# Mutating a nanobody against a copper amine oxidase-like domain protein

The target was a copper amine oxidase-like N-terminal domain-containing protein from Bacillota.

Target sequence: MKNTINLMKEVVKNRYSIEELEELRKISDELKEQNEDIIVIPVENISTNKDIKFDTPPVIKEGRTLIPVRALTQGFGAEVEWKSEEKKVTITKGDKEIVLYLDNKTATVNGEKVELEVPSTAYNNRTYVPLRFIIENLGLKIDYDEDTGLIEIDDEDDKDIDNKDNDDDVDNVEDIKEDDSQE

Starting nanobody, numbered sequentially: QVQLVESGGGLVQAGGSLRLSCAASRRIFEYAPMAWFRQAPGKEREFVAKILAVPGTTTYGDSVKGRFTISRDNAEYLVYLQMDSLKPEDTAVYYCAADRAALLGSPGDDYYYWGQGTQVTVSS

The two are predicted to dock like this:
Amino acid sequence: MKNTINLMKEVVKNRYSIEELEELRKISDELKEQNEDIIVIPVENISTNKDIKFDTPPVIKEGRTLIPVRALTQGFGAEVEWKSEEKKVTITKGDKEIVLYLDNKTATVNGEKVELEVPSTAYNNRTYVPLRFIIENLGLKIDYDEDTGLIEIDDEDDKDIDNKDNDDDVDNVEDIKEDDSQE
Amino acid sequence: QVQLVESGGGLVQAGGSLRLSCAASRRIFEYAPMAWFRQAPGKEREFVAKILAVPGTTTYGDSVKGRFTISRDNAEYLVYLQMDSLKPEDTAVYYCAADRAALLGSPGDDYYYWGQGTQVTVSS
């Protein structure tokens, strides 16, 4: 299991060139330096069943994961439009329309008003949105693997879920040293 | 493996103080909001306090505000609950919990990870 988990992170990393990973590290350092209220998530912690690459890392703000909206939504077949004069992002897929406004908790889904827990925000000239909002409105599946620290996002039924039995409470008190060995 | 382990419970007289500790796995401690809940016999579980990993913002339940303080020791991966001016109605099992919603994007708070609990008994 530990060797399989390390291989999964290497597969994610292998989607990126050495130059891309170095640029992401620089962006991560800049984000941390400029923003005292966020945690930066390494891109190799995001696993998808699509060939998706992020050019800016996800973050945690106010206890919620925010993810760069364009890379994720386009990888799952959505169109994304930005209108700078309104600070508005419009996401369309099939009969779904999602409208978001930067620095605003108000959003709409097919015209119905929804309040976000954390507003959409710009980091590194990219729009970030709450991950939950995207998962729910694009019909995606998400899971977190406590043993590896991977956030898994996919749109398929049960293809890769067979690796995941129900991982309930653990009796052990000790941390898994995943982050110590992978940075 | 996510593991939360509480300690520091015990018997104390009304007006006294106790400090509870929660040891957490690094992956949860580093990212997730962490909280204390309590449950008295025959009652529903009650929110006590919450602290964000960054920037450390705290939230308290109305019944403990001003008497209890939640804090973090980032070097030791510990969350504390300092309980002052204890009353008999504070008697309960106290649970450390961590919010999975930050990692999964679940709506609202999603306290999926729980410790085993530590008993606090306040006598008159």

All structures and mutational effects described here were predicted by computation, not measured.

## 1. Alanine 101 to leucine, glycine 105 to valine

In the binder's CDR3, Ala101 grazed target Arg64 and Gly105 grazed target Arg132. With both mutations introduced, predicted affinity rose, and this candidate became the baseline. The binder shifted, setting Val105 against target Arg132, while Leu101 found no steady partner. Valine's added surface may have helped, though neither mutation was tested alone.

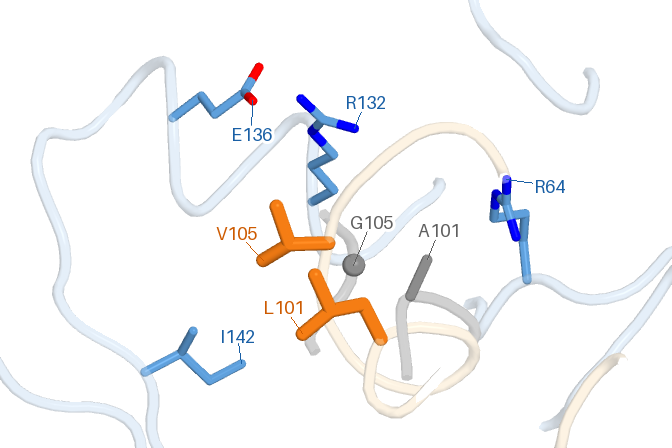
Alanine 101 to leucine and glycine 105 to valine near target Arg64 and Arg132, with old side chains gray, new ones orange and target residues blue. Only one of the repeated predictions is pictured each time, with dashes for its possible hydrogen bonds; some don't hold up in repeat predictions, and the text doesn't count them.

## 2. Leucine 52 to isoleucine, alanine 102 to lysine, tyrosine 113 to glutamine

Binder Leu52 touched target Glu62, while Ala102's backbone and Tyr113 hydrogen-bonded to target Thr65 and Glu146, respectively. These mutations, compared with the baseline, were predicted to reduce affinity sharply. No reliable pose emerged; lysine may have been unwelcome near target Arg64.

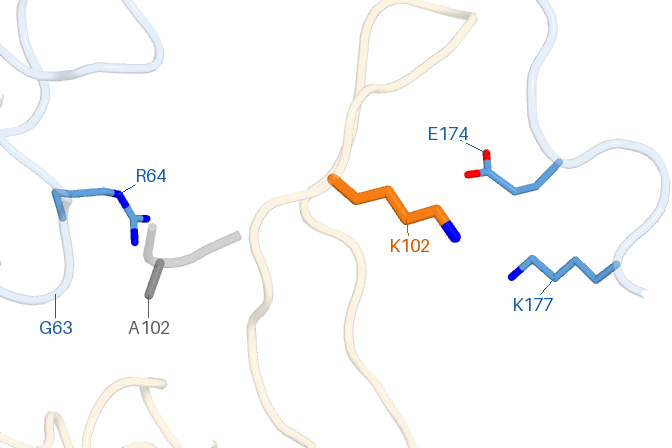
Alanine 102 to lysine, overlaid on the earlier pose near target Gly63 and Arg64.

## 3. Arginine 27 to methionine, tyrosine 31 to tryptophan, alanine 53 to proline

Binder Arg27 hydrogen-bonded to the target backbone from Glu146 to Thr148, Tyr31 touched target Ile39 and Ile60, and Ala53 grazed that same Ile39. After these mutations, the binder showed a predicted affinity gain, and all three were kept.

In CDR1, Met27 lay along the same target loop, and Trp31 reached target Ile41, Asn45, Ile60, Tyr144 and Gly149. In CDR2, Pro53 covered target Ile39. Together they probably buried this largely hydrophobic surface more fully.

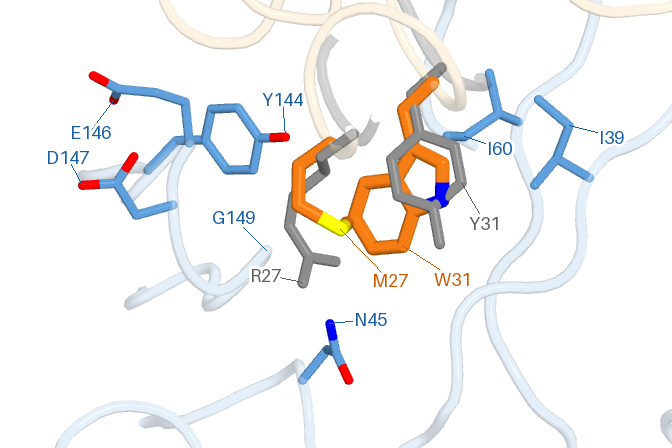
Arginine 27 to methionine and tyrosine 31 to tryptophan near target Ile60, Tyr144 and Glu146.

## 4. Aspartate 110 to serine, tyrosine 111 to aspartate

Binder Asp110 formed salt bridges with target Arg64 and Arg132, although close to like-charged Glu117; binder Tyr111 had no steady contact. With both mutations introduced, modelled affinity fell. Ser110 lost the bridges and Asp111 only brushed target Arg132, so the relocated charge apparently failed to compensate.

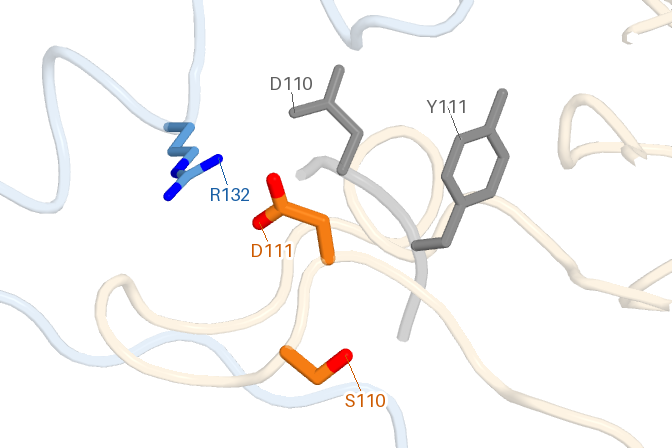
Aspartate 110 to serine and tyrosine 111 to aspartate near target Arg132, with the old binder superposed.

## 5. Alanine 32 to serine, leucine 104 to tyrosine, serine 106 to asparagine

Of these binder residues, only Leu104 had a steady partner, target Ile142. The mutations were predicted to roughly preserve affinity, and the baseline stood. Tyr104 merely skimmed target Arg132 and the other two remained free, suggesting that leucine's contact was dispensable.

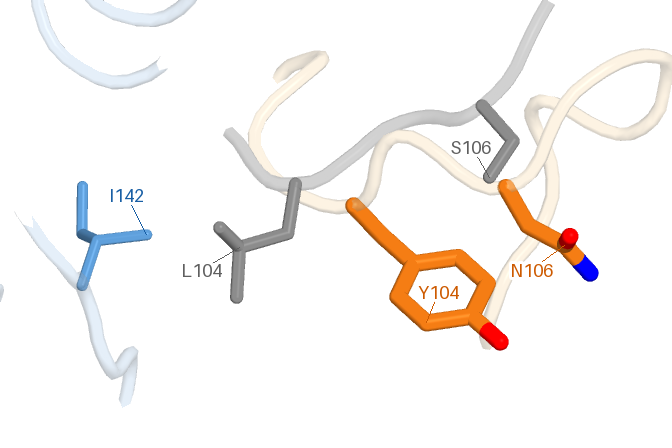
Leucine 104 to tyrosine and serine 106 to asparagine, with target Ile142.

## 6. Alanine 32 to serine, tyrosine 111 to aspartate

Neither binder residue touched the target consistently. After both mutations, the binder showed a gain in computed affinity and became the baseline. Ser32 remained free, but Asp111 formed a salt bridge with target Arg132 despite nearby Glu117. Binder Leu101 also gained a backbone hydrogen bond to target Thr65. The bridge plausibly helped; it had not formed in candidate 4, where Asp110 was also replaced.

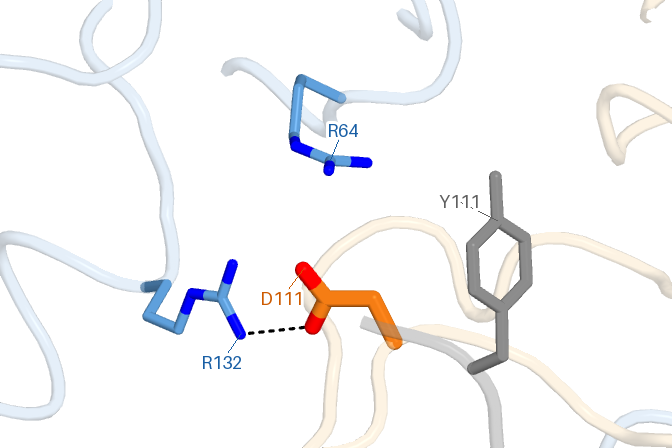
Tyrosine 111 to aspartate near target Arg64 and Arg132.

## 7. Proline 55 to lysine, aspartate 99 to phenylalanine, leucine 101 to glutamine

Binder Pro55 touched target Asp37, Asp99 paired with target Arg64, and Leu101 now nestled against target Ile60, Gly63 and Tyr144. With these mutations introduced, predicted affinity fell steeply, leaving no trustworthy pose. Removing a salt bridge while making a hydrophobic contact polar was probably too costly.

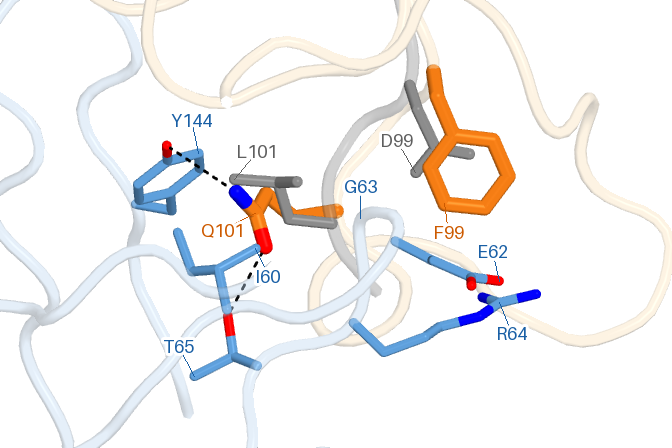
Aspartate 99 to phenylalanine and leucine 101 to glutamine near target Ile60, Arg64 and Tyr144.

## 8. Tryptophan 31 to tyrosine, valine 105 to aspartate

Binder Trp31 covered target Ile41, Ile60, Tyr144 and Gly149; binder Val105 met target Arg132, Ile135, Glu136 and Ile142. The pair was predicted to reduce affinity greatly against the baseline. In a shifted pose, Tyr31 touched target Ile39 and Ile60 and hydrogen-bonded to Asn45, while binder Asp105 made only glancing contacts. A smaller ring and an acid near target Glu136 could both have hurt.

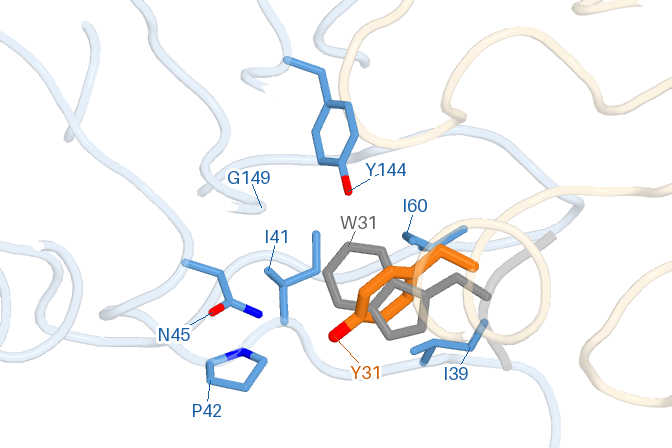
Tryptophan 31 to tyrosine near target Ile41, Asn45, Ile60 and Tyr144.

## 9. Leucine 103 to tyrosine, valine 105 to leucine

Binder Leu103 sat among target Thr65, Ile142, Tyr144 and Ile151, with binder Val105 against the helix bearing target Ile135. After these mutations, the binder lost predicted affinity. Tyr103 made only light contacts, Leu105 retained just target Arg132, and binder Asp111's bridge broke. The larger side chains probably fitted less well.

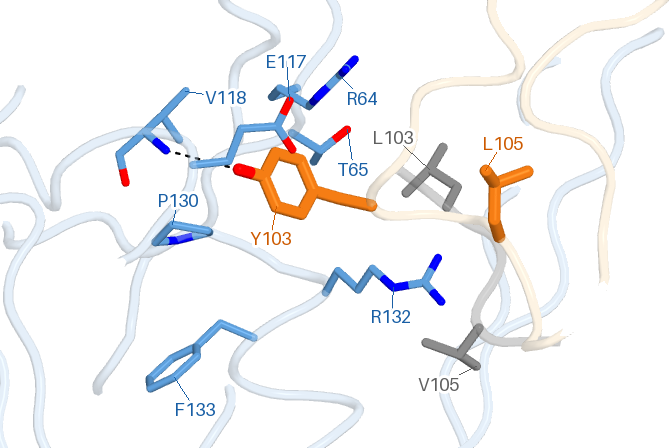
Leucine 103 to tyrosine and valine 105 to leucine near target Thr65 and Arg132.

## 10. Glutamate 30 to phenylalanine, proline 55 to tyrosine, valine 105 to tryptophan

Binder Glu30 grazed target Ile39, Pro55 touched target Asp37, and Val105 leaned on the target helix. With three aromatics introduced, computed affinity plunged. No dependable pose was available to explain this, although crowding at position 105 was plausible.

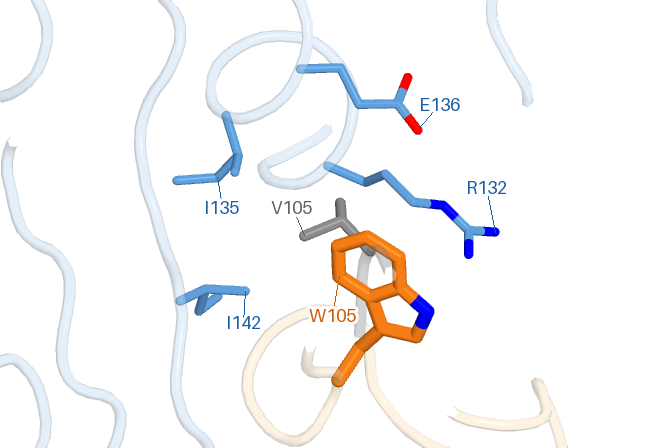
Valine 105 to tryptophan, overlaid on the earlier pose near target Arg132, Ile135 and Glu136.

## 11. Proline 33 to lysine, leucine 52 to phenylalanine, aspartate 111 to serine

Binder Pro33, Leu52 and Asp111 engaged target Gly63, Glu62 and Arg132, respectively. These mutations were predicted to leave affinity far below the baseline. The pose moved; Phe52 still touched target Glu62, but Lys33 and Ser111 had no steady partners. Losing proline's packing and the salt bridge likely contributed.

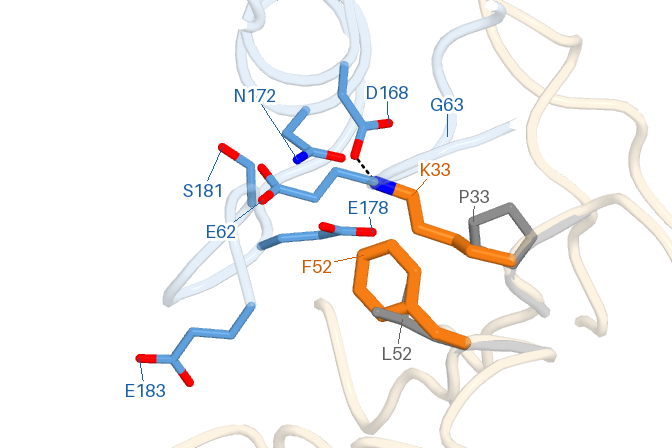
Proline 33 to lysine and leucine 52 to phenylalanine near target Glu62 and Gly63, with the old binder superposed.

## 12. Leucine 101 to alanine, aspartate 111 to tyrosine

Binder Leu101 rested on target Ile60, Gly63 and Tyr144, while binder Asp111 paired with target Arg132. After both reversions, the binder showed a large predicted affinity loss. Ala101 kept only the backbone hydrogen bond to target Thr65, and Tyr111 disengaged. Backbone bonding apparently could not replace the lost packing and charge pairing.

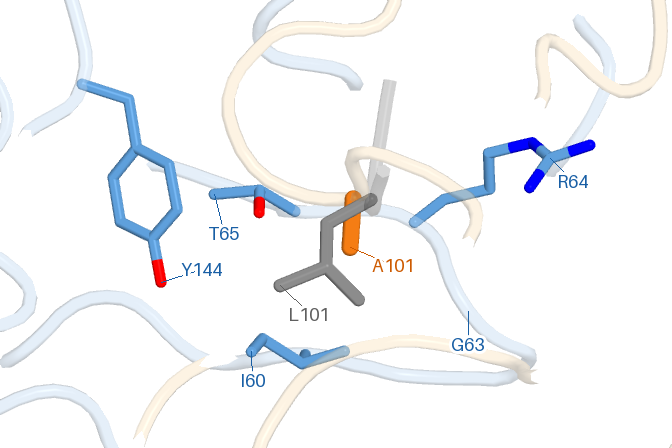
Leucine 101 to alanine near target Ile60, Thr65 and Tyr144.

## 13. Leucine 52 to tryptophan, aspartate 99 to glutamate

Binder Leu52 and Asp99 held the target's turn at Glu62 and Arg64. With both enlarged, modelled affinity dropped sharply. Each new residue only brushed the turn, and the salt bridge vanished although the charge remained, suggesting tight limits on size here.

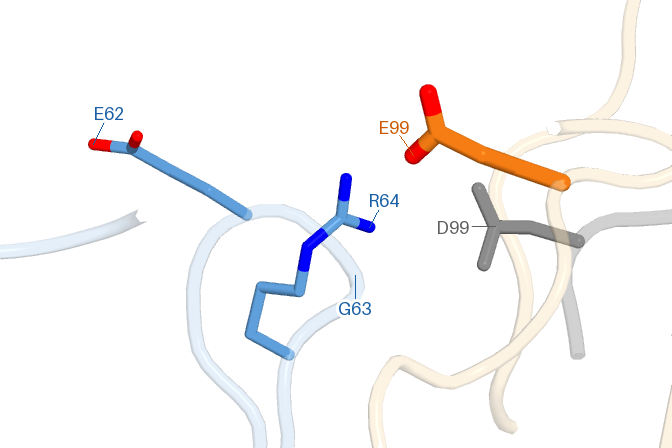
Aspartate 99 to glutamate near target Glu62, Gly63 and Arg64.

## 14. Leucine 104 to tyrosine, serine 106 to asparagine, aspartate 110 to serine

Binder Leu104 now only grazed target Arg132, and binder Ser106 and Asp110 lacked steady contacts. These mutations were predicted to enhance affinity over the baseline and were carried forward.

Tyr104 lay against target Arg132 and hydrogen-bonded to it, while binder Asn106 and Ser110 stayed free. Tyrosine's ring and hydroxyl suit arginine, but these mutations had brought no gain within candidates 4 and 5. Perhaps binder Asp111's established bridge now positioned the arginine and made Asp110 expendable.

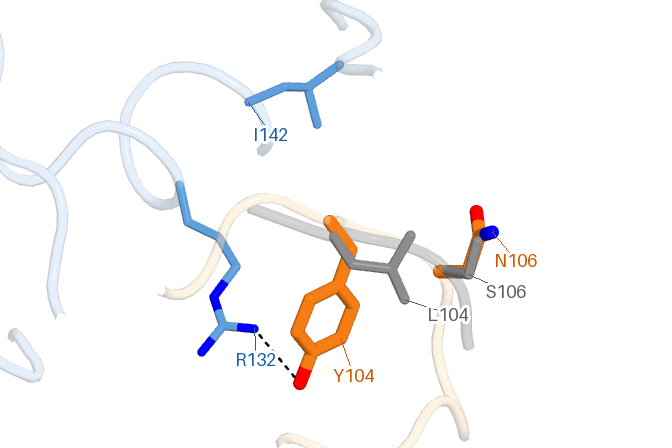
Leucine 104 to tyrosine and serine 106 to asparagine, with target Arg132 and Ile142.

## 15. Valine 54 to threonine, proline 55 to phenylalanine, tyrosine 113 to leucine

Binder Val54 and Pro55 shared target Asp37, the valine also touching Ile39; binder Tyr113 hydrogen-bonded to target Glu146. After these mutations, the binder showed much lower predicted affinity. Thr54 kept valine's contacts, but Phe55 only skimmed target Glu36 and Leu113 disengaged, making those two the likelier causes.

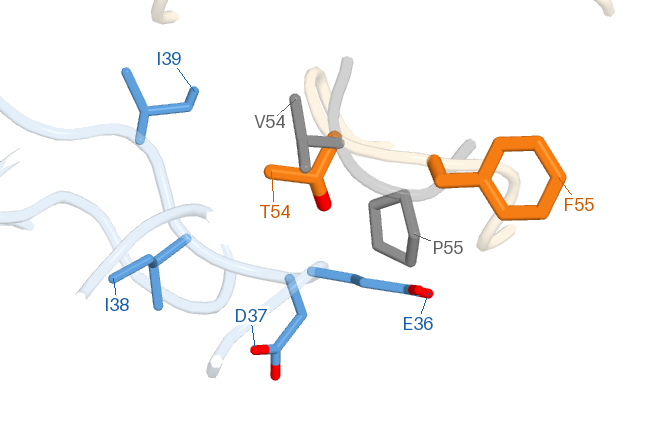
Valine 54 to threonine and proline 55 to phenylalanine near target Glu36 through Ile39.

## 16. Methionine 27 to arginine, leucine 101 to phenylalanine

Binder Met27 touched target Asp147 and Thr148, and binder Leu101 sat beside target Ile60 and Tyr144. With both replaced, computed affinity fell heavily. Arg27 met target Glu146 and Gly149, while Phe101 moved to target Arg64, Glu117 and Arg132. The ring probably did not fit leucine's site, and neighbouring binder Leu103 also lost contacts.

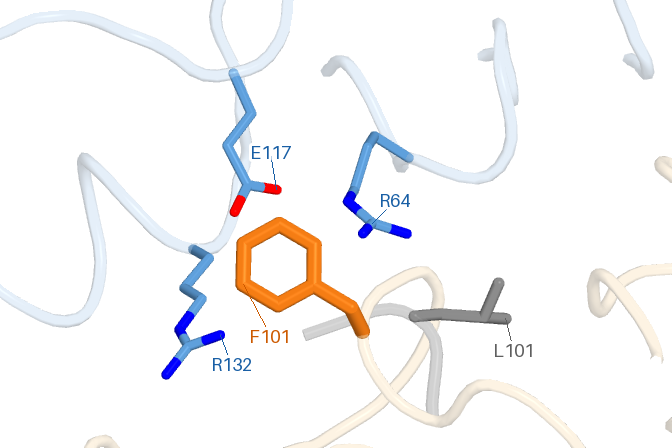
Leucine 101 to phenylalanine near target Arg64, Glu117 and Arg132, with the old binder superposed.

## 17. Proline 33 to serine, leucine 101 to aspartate, alanine 102 to isoleucine

Binder Pro33 touched target Gly63, Leu101 filled its hydrophobic site, and Ala102 met target Arg64 and Arg132. The mutations were predicted to reduce affinity severely. The binder shifted: Ser33 disengaged, Asp101 turned to those arginines, and Ile102 met target Gly63 and Thr65. A new salt bridge to target Arg132 seemingly could not repay the lost packing.

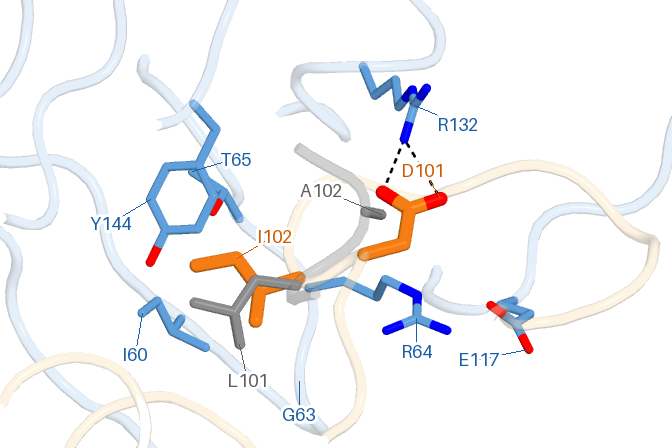
Leucine 101 to aspartate and alanine 102 to isoleucine near target Arg64, Thr65 and Arg132.

## 18. Proline 53 to methionine, aspartate 99 to histidine, tyrosine 113 to lysine

Binder Pro53, Asp99 and Tyr113 engaged target Ile39, Arg64 and Glu146, respectively. After these mutations, the binder showed a large loss in predicted affinity. No convincing pose remained, perhaps because three separate anchors changed together.

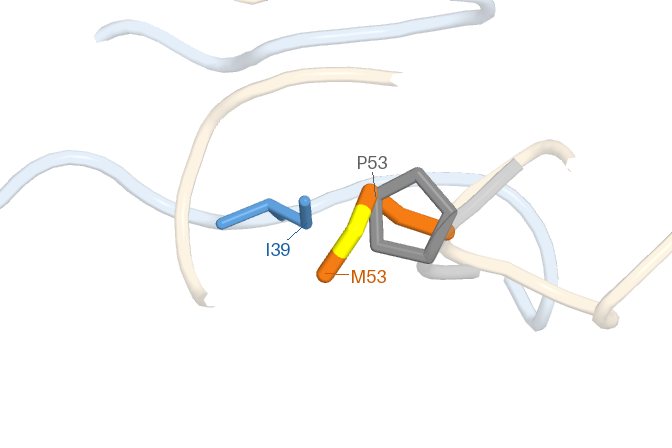
Proline 53 to methionine, overlaid on the earlier pose near target Ile39.

## What this target wanted

Candidate 14, which also carried the mutations of candidates 1, 3 and 6, was the best overall, with predicted affinity far above the start.

Final sequence: QVQLVESGGGLVQAGGSLRLSCAASRMIFEWSPMAWFRQAPGKEREFVAKILPVPGTTTYGDSVKGRFTISRDNAEYLVYLQMDSLKPEDTAVYYCAADRLALYVNPGDSDYYWGQGTQVTVSS

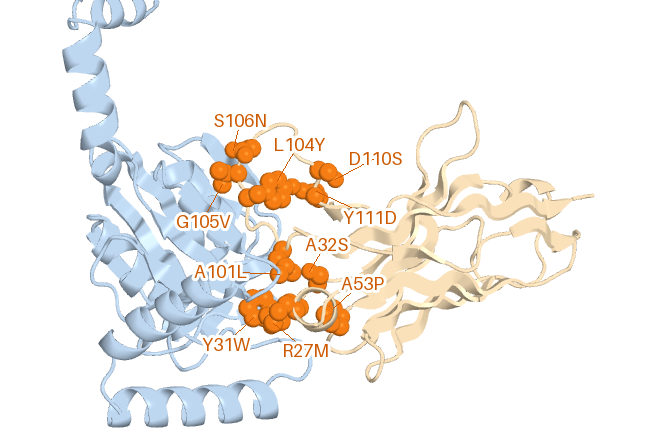
The final complex, with the target pale blue, the binder pale orange and mutated side chains as orange spheres.

The predictions favored hydrophobic coverage around target Ile60 and Tyr144, supplied by a broad binder Trp31 and aliphatic Leu101 and Leu103. Compact binder residues suited the edges: Pro33 and Leu52 at target Glu62 and Gly63, binder Pro53 through Pro55 at target Asp37 and Ile39, and binder Val105 at target Ile135.

They also favored precisely placed polar partners: binder Asp99 for target Arg64, binder Asp111 and Tyr104 for target Arg132, and binder Tyr113 for target Glu146.

Because mutations came in groups, individual preferences remained inferences. The predictions disfavored candidates that added bulk at binder positions 52, 55, 102 or 103, went beyond valine's size or added an acid at 105, or replaced Asp99, Leu101 or Tyr113.